The starting design was a 117-residue nanobody modelled against the crossover junction endodeoxyribonuclease RusA. Its structures were computed rather than measured, so every binding effect described here is a prediction.

Target sequence: METVRLELPIPPLVNHYWRHITIKGTPRTLISARGRDFRKNVMQIVGDEKKALKIDSRVKVNVVVCPPDRRKRDIDGYLKALLDSLTHAGVWLDDEQVDSIYITRGEVVKGGKAVVEILPMEV

Starting nanobody: QVQLQESGGGLVQPGGSLRLSCAASGSISSFSTMGWYRQAPGKQRELVAAIYPPFVEKYADSVKGRFTISRDNAKNTVYLQMNSLKPEDTAVYYCTAFDMRRGKDYWGQGTQVTVSS

The two are predicted to dock like this:
């Protein structure tokens, strides 16, 4: 299995990916509208590029995140939405397969983006 | 804009060695992947070896233990040391680079490696 490369919209930060509500007095954590939109966009891109490969090996992941502006954002805050959406889109089977993540902040880009490089590792 | 230039190909006998070099012209960051693909006549292009950020090396199974990839970031140059060459290693070898900032692959023109008695 060769390297998989994707250009994605910028992921929402983790605090905007989940929605925390109470149903009949019980706390629940659900995916937010912003989270659902991001999953949908990622699934569309993965499908269009025929990259729902269901990688079943260990993987290493390299990421460049290009923010839409200079506002302060924690770099690790992108990872939950990113990894969850790639799992949901079927790039791999479970994000537990990810053995390493190397993430770097890129230049400011209008609208923001994320560039992802996925390395299937041999057993 | 990145341009890649391969060198070091040629004709060698089985069991021999060659070292390929690929110099990148233009601006390429250390957060980039550089590597080598090859294509034999009538076959699909295949990955031979690559160096991924930060320093992860990956090799095709057919070349493990015989080929070694290395990179000199100061010279923007990637090398492929090919030892114990076999006739099945005969191919055009292409240097590649992936600019993660732009999401774009760059390819060299290729250099011929021929392993024959």
């Amino acid at each position: 299995m060769e390297t998989v490369r994707l250009e994605l919209p910028i992921p929402p930060l983790v605090n905007h990916y989940w929605r925390h509500i109470t149903i009949k007095g019980t706390p629940r954590t659900l995916i937010s509208a912003r989270g659902r939109d991001f999953r949908k966009n990622v699934m569309q891109i993965v499908g269009d590029e025929k990259k729902a490969l269901k990688i079943d090996s260990r993987v290493k992941v390299n990421v460049v995140v290009c923010p839409p502006d200079r506002r302060k954002r924690d770099i690790d805050g992108y990872l939950k939405a990113l990894l969850d959406s790639l799992t949901h889109a079927g790039v791999w089977l479970d994000d537990e397969q990810v053995d390493s993540i190397y993430i770097t902040r890129g230049e400011v880009v209008k609208g923001g983006k994320a560039v992802v490089e996925i390395l299937p590792m041999e057993v | 804009q990145v341009q890649l230039q391969e060198s070091g190909g040629g004709l060698v006998q089985p069991g021999g060695s060659l070292r390929l070099s690929c110099a990148a012209s233009g601006s390429i960051s250390s957060f980039s992947t550089m590597g080598w693909y090859r294509q034999a006549p009538g076959k699909q292009r295949e990955l031979v070896a690559a160096i991924y950020p930060p320093f992860v090396e990956k090799y095709a199974d057919s070349v493990k233990g015989r080929f070694t990839i290395s990179r000199d970031n100061a010279k923007n140059t990637v090398y492929l040391q090919m030892n114990s060459l076999k006739p099945e290693d005969t191919a055009v070898y292409y240097c590649t680079a992936f600019d993660m900032r732009r999401g774009k692959d760059y390819w060299g023109q290729g250099t011929q490696v021929t392993v024959s008695s």

Residues are numbered sequentially along each chain, without an antibody numbering scheme. The nanobody lay across the target's strands. In CDR1, Phe31 packed on target Val63, Val64, Tyr102 and Thr104, while Thr33 hydrogen-bonded to target Glu117. In CDR2, Tyr52 hydrogen-bonded to target Thr3, and Pro53 and Pro54 rested on target Tyr102. From CDR3, Phe98 and Met100 covered the area around target Val115, and Asp105 formed a salt bridge with target Arg5.

Each variant was made from the best design so far, called the reference, and compared with it.

## Variant 1: three tyrosines and a glycine

The predicted effect of F31Y, P53Y, F98Y and D105G on affinity was severely detrimental. No reliable pose emerged. Gly105 could not have kept the salt bridge to target Arg5, but three packing residues changed too, leaving the cause open.

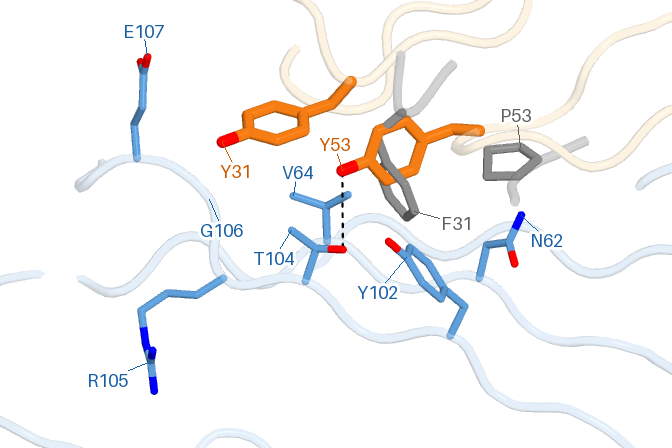
F31Y and P53Y near target Asn62, Val64 and Tyr102, with old side chains gray, new ones orange and target residues blue. Each close-up shows one of several predicted models, with close polar atoms joined by dashes; the description keeps to bonds found in a majority of the models.

## Variant 2: polar replacements

If F31D, Y52T, P53R and D105Q were made, binding would probably be badly compromised. The complex could not be modelled with confidence. Replacing two packed aromatic rings with small polar groups plausibly removed too much contact surface.

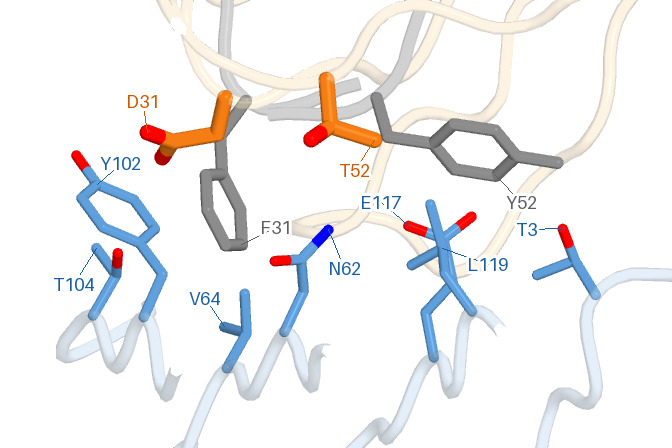
Y52T and F31D near target Thr3, Tyr102 and Leu119.

## Variant 3: position 56

The binding prediction for V56T was a gain. Val56, in CDR2, had packed on target Leu119. Threonine, similar in shape but bearing a hydroxyl, kept that contact, reached target Met121 and hydrogen-bonded to target Lys60. It apparently suited a spot with both polar and nonpolar neighbors, and this variant became the reference.

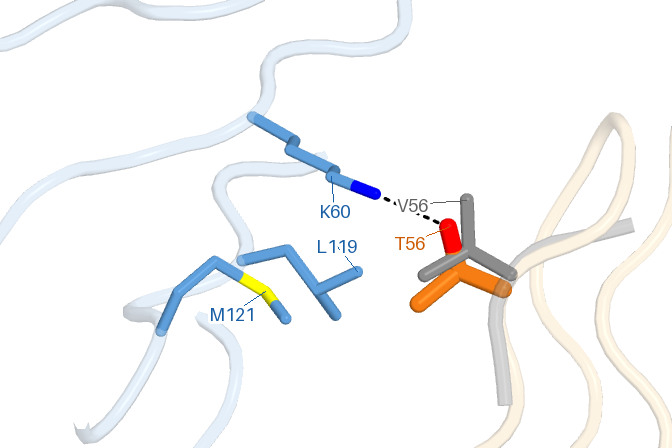
V56T beside target Lys60, Leu119 and Met121.

## Variant 4: position 53

The P53V variant was predicted to bind far less favorably than the reference. Pro53 had packed on target Tyr102 and made a backbone hydrogen bond to target Asn62, whereas valine gave no dependable pose. Proline's rigidity may have supported CDR2 in this particular background.

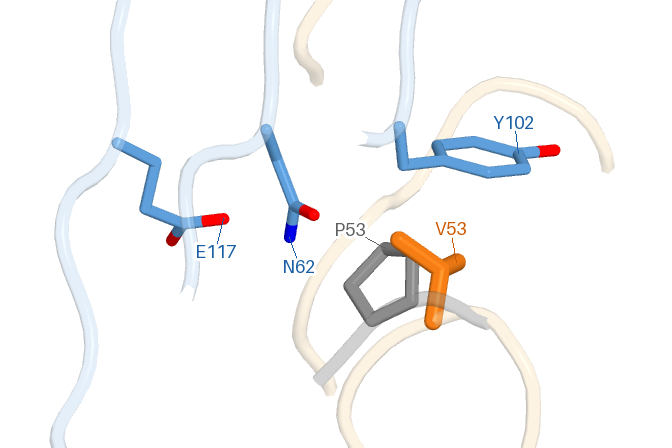
P53V near target Asn62 and Tyr102.

## Variant 5: positions 57, 58 and 103

E57I, K58W and G103V together made for a better predicted binder. Like the lysine before it, Trp58 hydrogen-bonded to the backbone of target Met1, and its broad ring packed on target Glu2, Thr3 and Pro120. In CDR3, where glycine had only grazed target Val115, Val103 packed on that residue and on target Val64 and Lys113. Ile57 hardly engaged the target.

The pose shifted, giving binder Arg101 a backbone hydrogen bond and Arg102 a salt bridge to target Glu107, although Thr33 lost its hydrogen bond. No single mutation could be credited, and all three were carried forward.

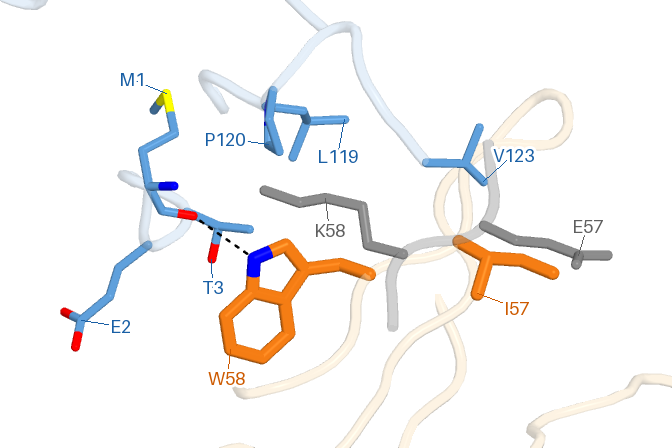
K58W and E57I near target Met1, Thr3, Pro120 and Val123.

## Variant 6: positions 98 and 102

The computed effect of F98L and R102K on affinity was strongly detrimental. Leu98 still packed on target Arg5 but lost Val115. Lys102 kept a positive charge yet lost the salt bridge to target Glu107, suggesting that arginine's reach and shape mattered.

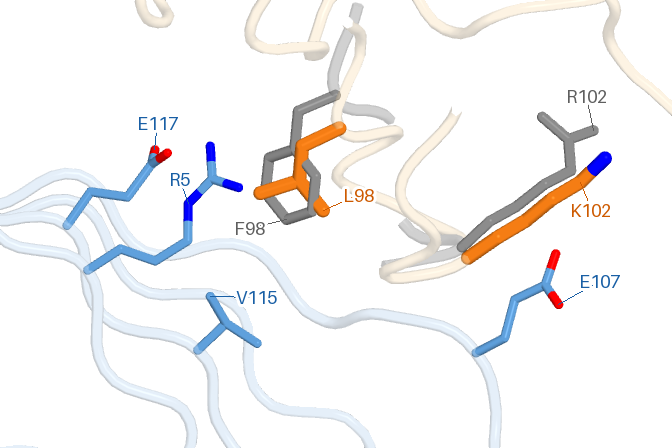
F98L and R102K near target Arg5, Glu107 and Val115.

## Variant 7: position 58

If W58Q were made, binding would probably be weakened. Glutamine hydrogen-bonded to target Thr3 but gave up the bond to Met1 and all of the tryptophan's packing. This isolated change suggested that one polar contact could not replace the large ring.

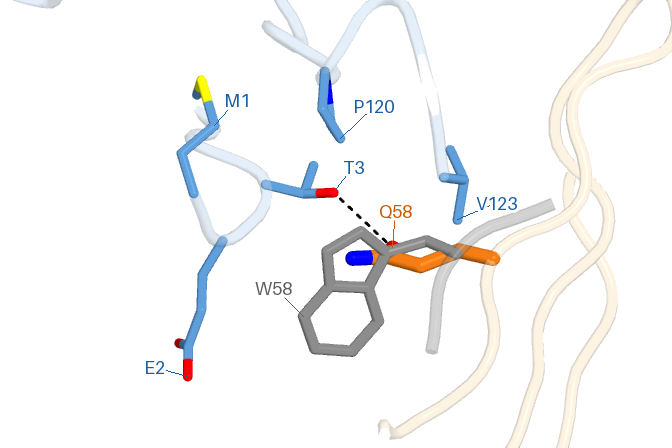
W58Q near target Met1, Glu2, Thr3 and Pro120.

## Variant 8: hydrophobic exchanges

The prediction for F31L, P53I, P54F and W58I was a loss of binding. Ile53 and Phe54 both packed on target Tyr102, but Leu31 made no lasting contact. Ile58 packed on target Thr3 and Pro120, though it lacked the hydrogen bond to Met1.

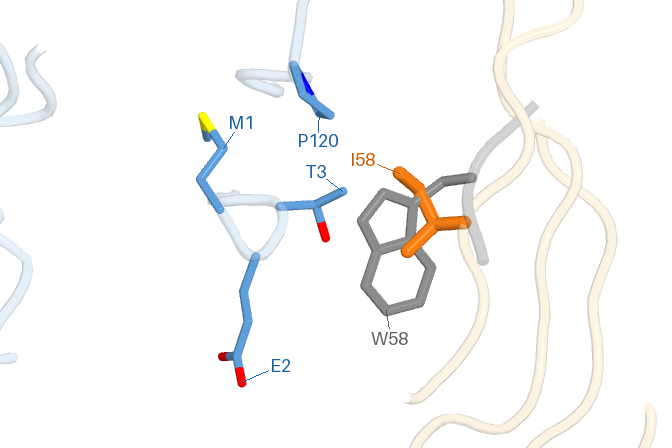
W58I near target Met1, Thr3 and Pro120.

## Variant 9: all three loops

In the modelled complex, the variant with S30G, T56F, W58Q and V103A was predicted to bind less favorably than the reference. Phe56 could not hydrogen-bond to target Lys60, and Gln58 held no contact. The smaller Ala103 touched target Glu7 and Val115 but no longer Val64 or Lys113. Position 30 remained disengaged.

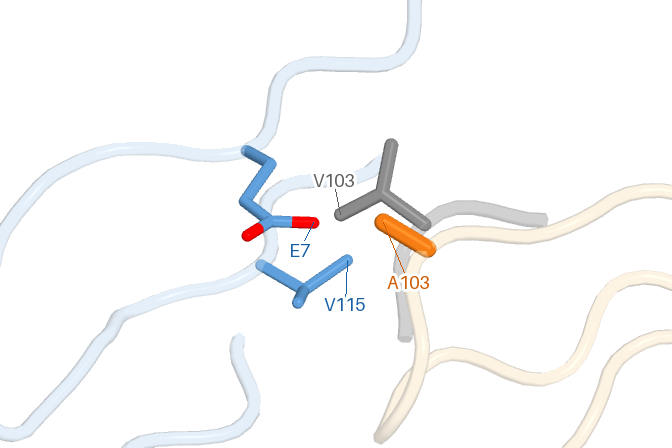
V103A near target Glu7 and Val115, with the old binder laid onto the new pose.

## Variant 10: positions 53 and 58

P53E with W58F made for a much worse predicted binder. Glu53 kept the backbone bond to target Asn62 but lost the packing on Tyr102. Phe58, smaller than tryptophan and without its ring NH, touched only target Thr3.

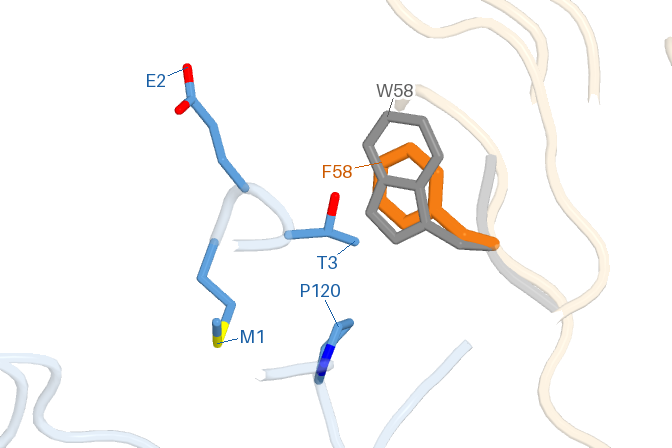
W58F near target Met1, Thr3 and Pro120.

## Variant 11: positions 57, 58 and 105

The expected effect of I57V, W58I and D105W on affinity was severely detrimental. Modelling found no convincing pose. Ile58 had allowed one in variant 8, which cast some suspicion on placing a bulky, uncharged tryptophan opposite target Arg5.

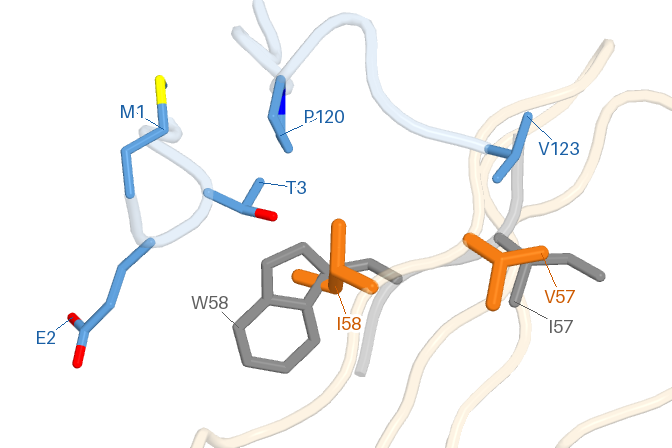
W58I and I57V near target Thr3, Pro120 and Val123.

## Variant 12: positions 31, 53, 57 and 102

If F31M, P53L, I57Y and R102H were made, binding would probably suffer greatly. Without a trustworthy pose, contacts offered no explanation, although histidine, shorter and mostly neutral, would be a poor substitute for arginine against target Glu107.

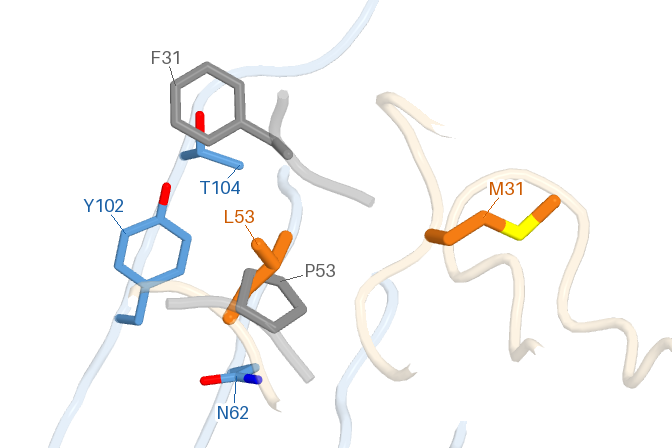
P53L and F31M near target Asn62, Tyr102 and Thr104.

## Variant 13: positions 33, 52 and 58

The prediction for T33N, Y52E and W58F was a large loss of binding. The pose was again uncertain. Tyr52 had packed on target Thr3, Glu117 and Leu119, so glutamate would both remove the ring and risk repulsion from Glu117.

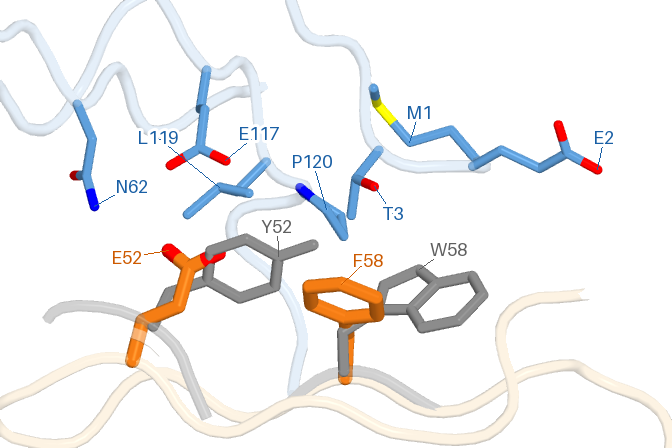
Y52E and W58F near target Thr3, Glu117 and Pro120, with the variant laid onto the earlier design's pose.

## Variant 14: positions 53, 54 and 98

The variant with P53I, P54G and F98Y was computed to bind far less favorably than the reference. Ile53 added packing on target Asn62, but Gly54 only brushed Tyr102. Tyr98 kept target Arg5 and lost Val115, as leucine had. Glycine may also have loosened CDR2.

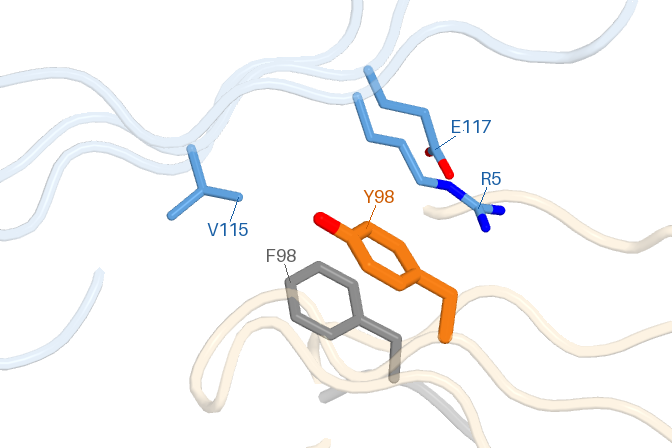
F98Y near target Arg5, Val115 and Glu117.

## Variant 15: CDR1 and CDR2

T33E, M34V, P53V and P54L made for a better predicted binder, and all four entered the reference. Val53 packed on target Asn62 and Tyr102 without the former backbone bond, and Leu54 also packed on Tyr102. Val34 made no stable contact.

The contacts did not readily explain the gain, since Glu33 sat near the like-charged target Glu117, and both Phe31 and Thr56 lost packing. P53V had been strongly unfavorable in variant 4, so its effect seemed to depend on the rest of the sequence.

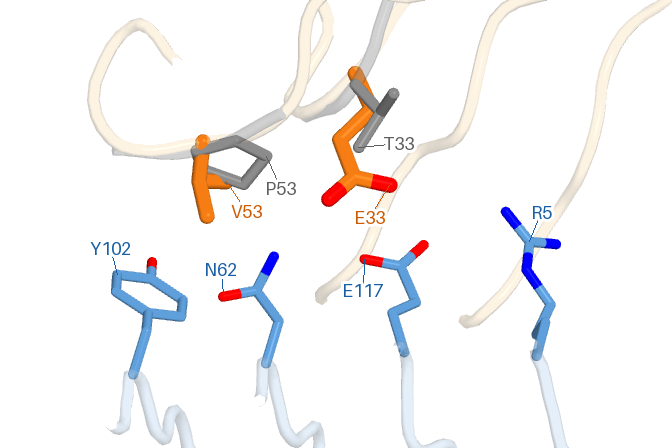
P53V and T33E near target Arg5, Asn62, Tyr102 and Glu117.

## Variant 16: positions 55 and 103

The predicted effect of F55D and V103I on affinity was beneficial. By this stage Val103 packed only on target Lys113 and Val115. Isoleucine, one carbon larger, also reached target Val64, Cys66 and Ala114, and binder Phe98 regained contact with Val115. Neither residue at position 55 had a steady contact, so fuller packing at 103 was the likelier cause, though it was not tested alone. Both mutations were kept.

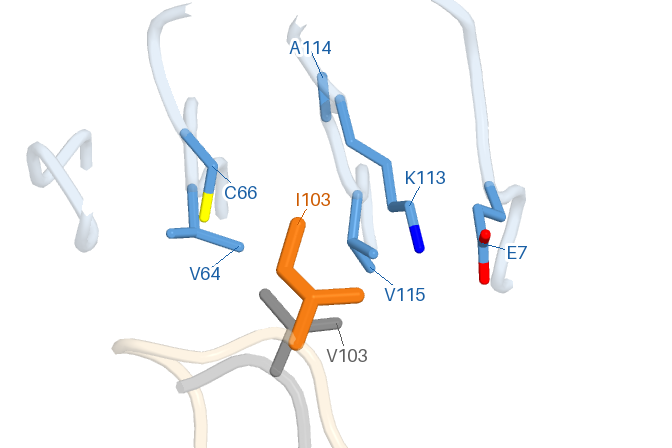
V103I beside target Val64, Cys66, Lys113, Ala114 and Val115.

## Variant 17: positions 33, 58, 101 and 103

If E33S, W58N, R101P and I103V were made, binding would probably be greatly impaired. Pro101 preserved the backbone bond to target Glu107, and Ser33 removed a like-charge pairing. However, Val103 surrendered target Val64, Cys66 and Ala114, while Asn58 traded the bond to target Met1 for one to Thr3.

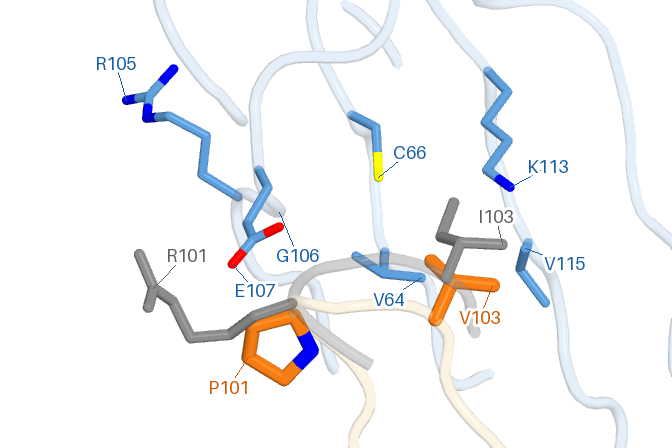
I103V and R101P near target Val64, Cys66, Glu107 and Val115.

## Variant 18: positions 33, 52 and 105

The prediction for E33S, Y52F and D105E was a loss of binding. Ser33 hydrogen-bonded to target Arg5, and Glu105 maintained the salt bridge to it. Phe52 still packed but lacked the hydroxyl for bonding to target Thr3, a possible cause of the decline. Binder Ile103 also lost target Ala114.

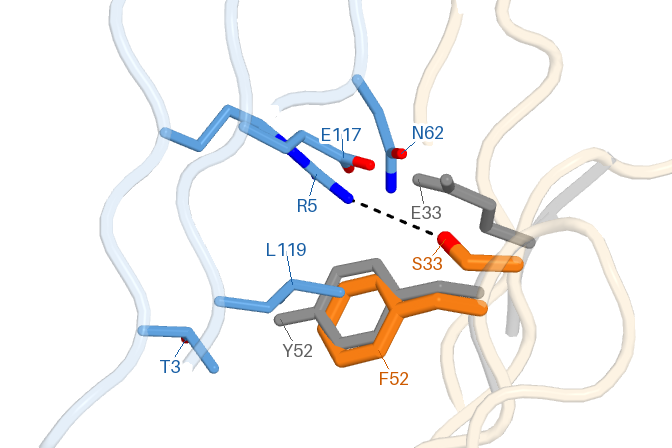
Y52F and E33S near target Thr3, Arg5 and Glu117.

## The resulting design

Variant 16 was the best overall, with a confidently modelled interface and far better predicted binding than the start. It carried T33E, M34V, P53V, P54L, F55D, V56T, E57I, K58W and G103I.

Final nanobody: QVQLQESGGGLVQPGGSLRLSCAASGSISSFSEVGWYRQAPGKQRELVAAIYVLDTIWYADSVKGRFTISRDNAKNTVYLQMNSLKPEDTAVYYCTAFDMRRIKDYWGQGTQVTVSS

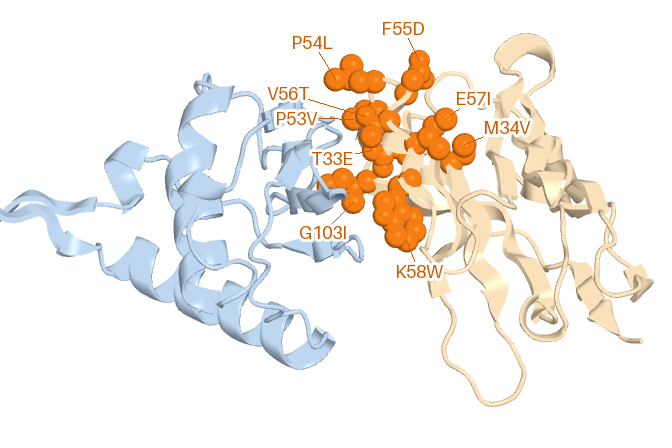
The final complex, with the target pale blue, the binder pale orange and side chains that differ from the start as orange spheres.

## What the target favors

In CDR2, the predictions favored tryptophan at 58, packing on target Thr3 and Pro120 and hydrogen-bonding to the Met1 backbone. They also favored tyrosine at 52, with its ring on target Glu117 and Leu119 and its hydroxyl available to Thr3. Valine and leucine at 53 and 54 suited target Tyr102, but were favorable only as part of a combined change. Threonine at 56 helped when introduced, although its contacts did not persist.

In CDR3, the predictions favored a branched hydrophobic residue at 103, preferably isoleucine, on the patch around target Val64, Cys66 and Val115. Phe98 packed on target Arg5 and Val115, and Met100 on target Val64 and Thr104. Two charge pairs completed the interface: binder Arg102 with target Glu107, backed by the backbone bond from position 101, and binder Asp105 with target Arg5.

The models argued against replacing Trp58, shrinking position 103, or making even conservative exchanges at 52, 98 and 102. Of these cautions, only the one for Trp58 was supported by an isolated mutation, and the others came from combinations.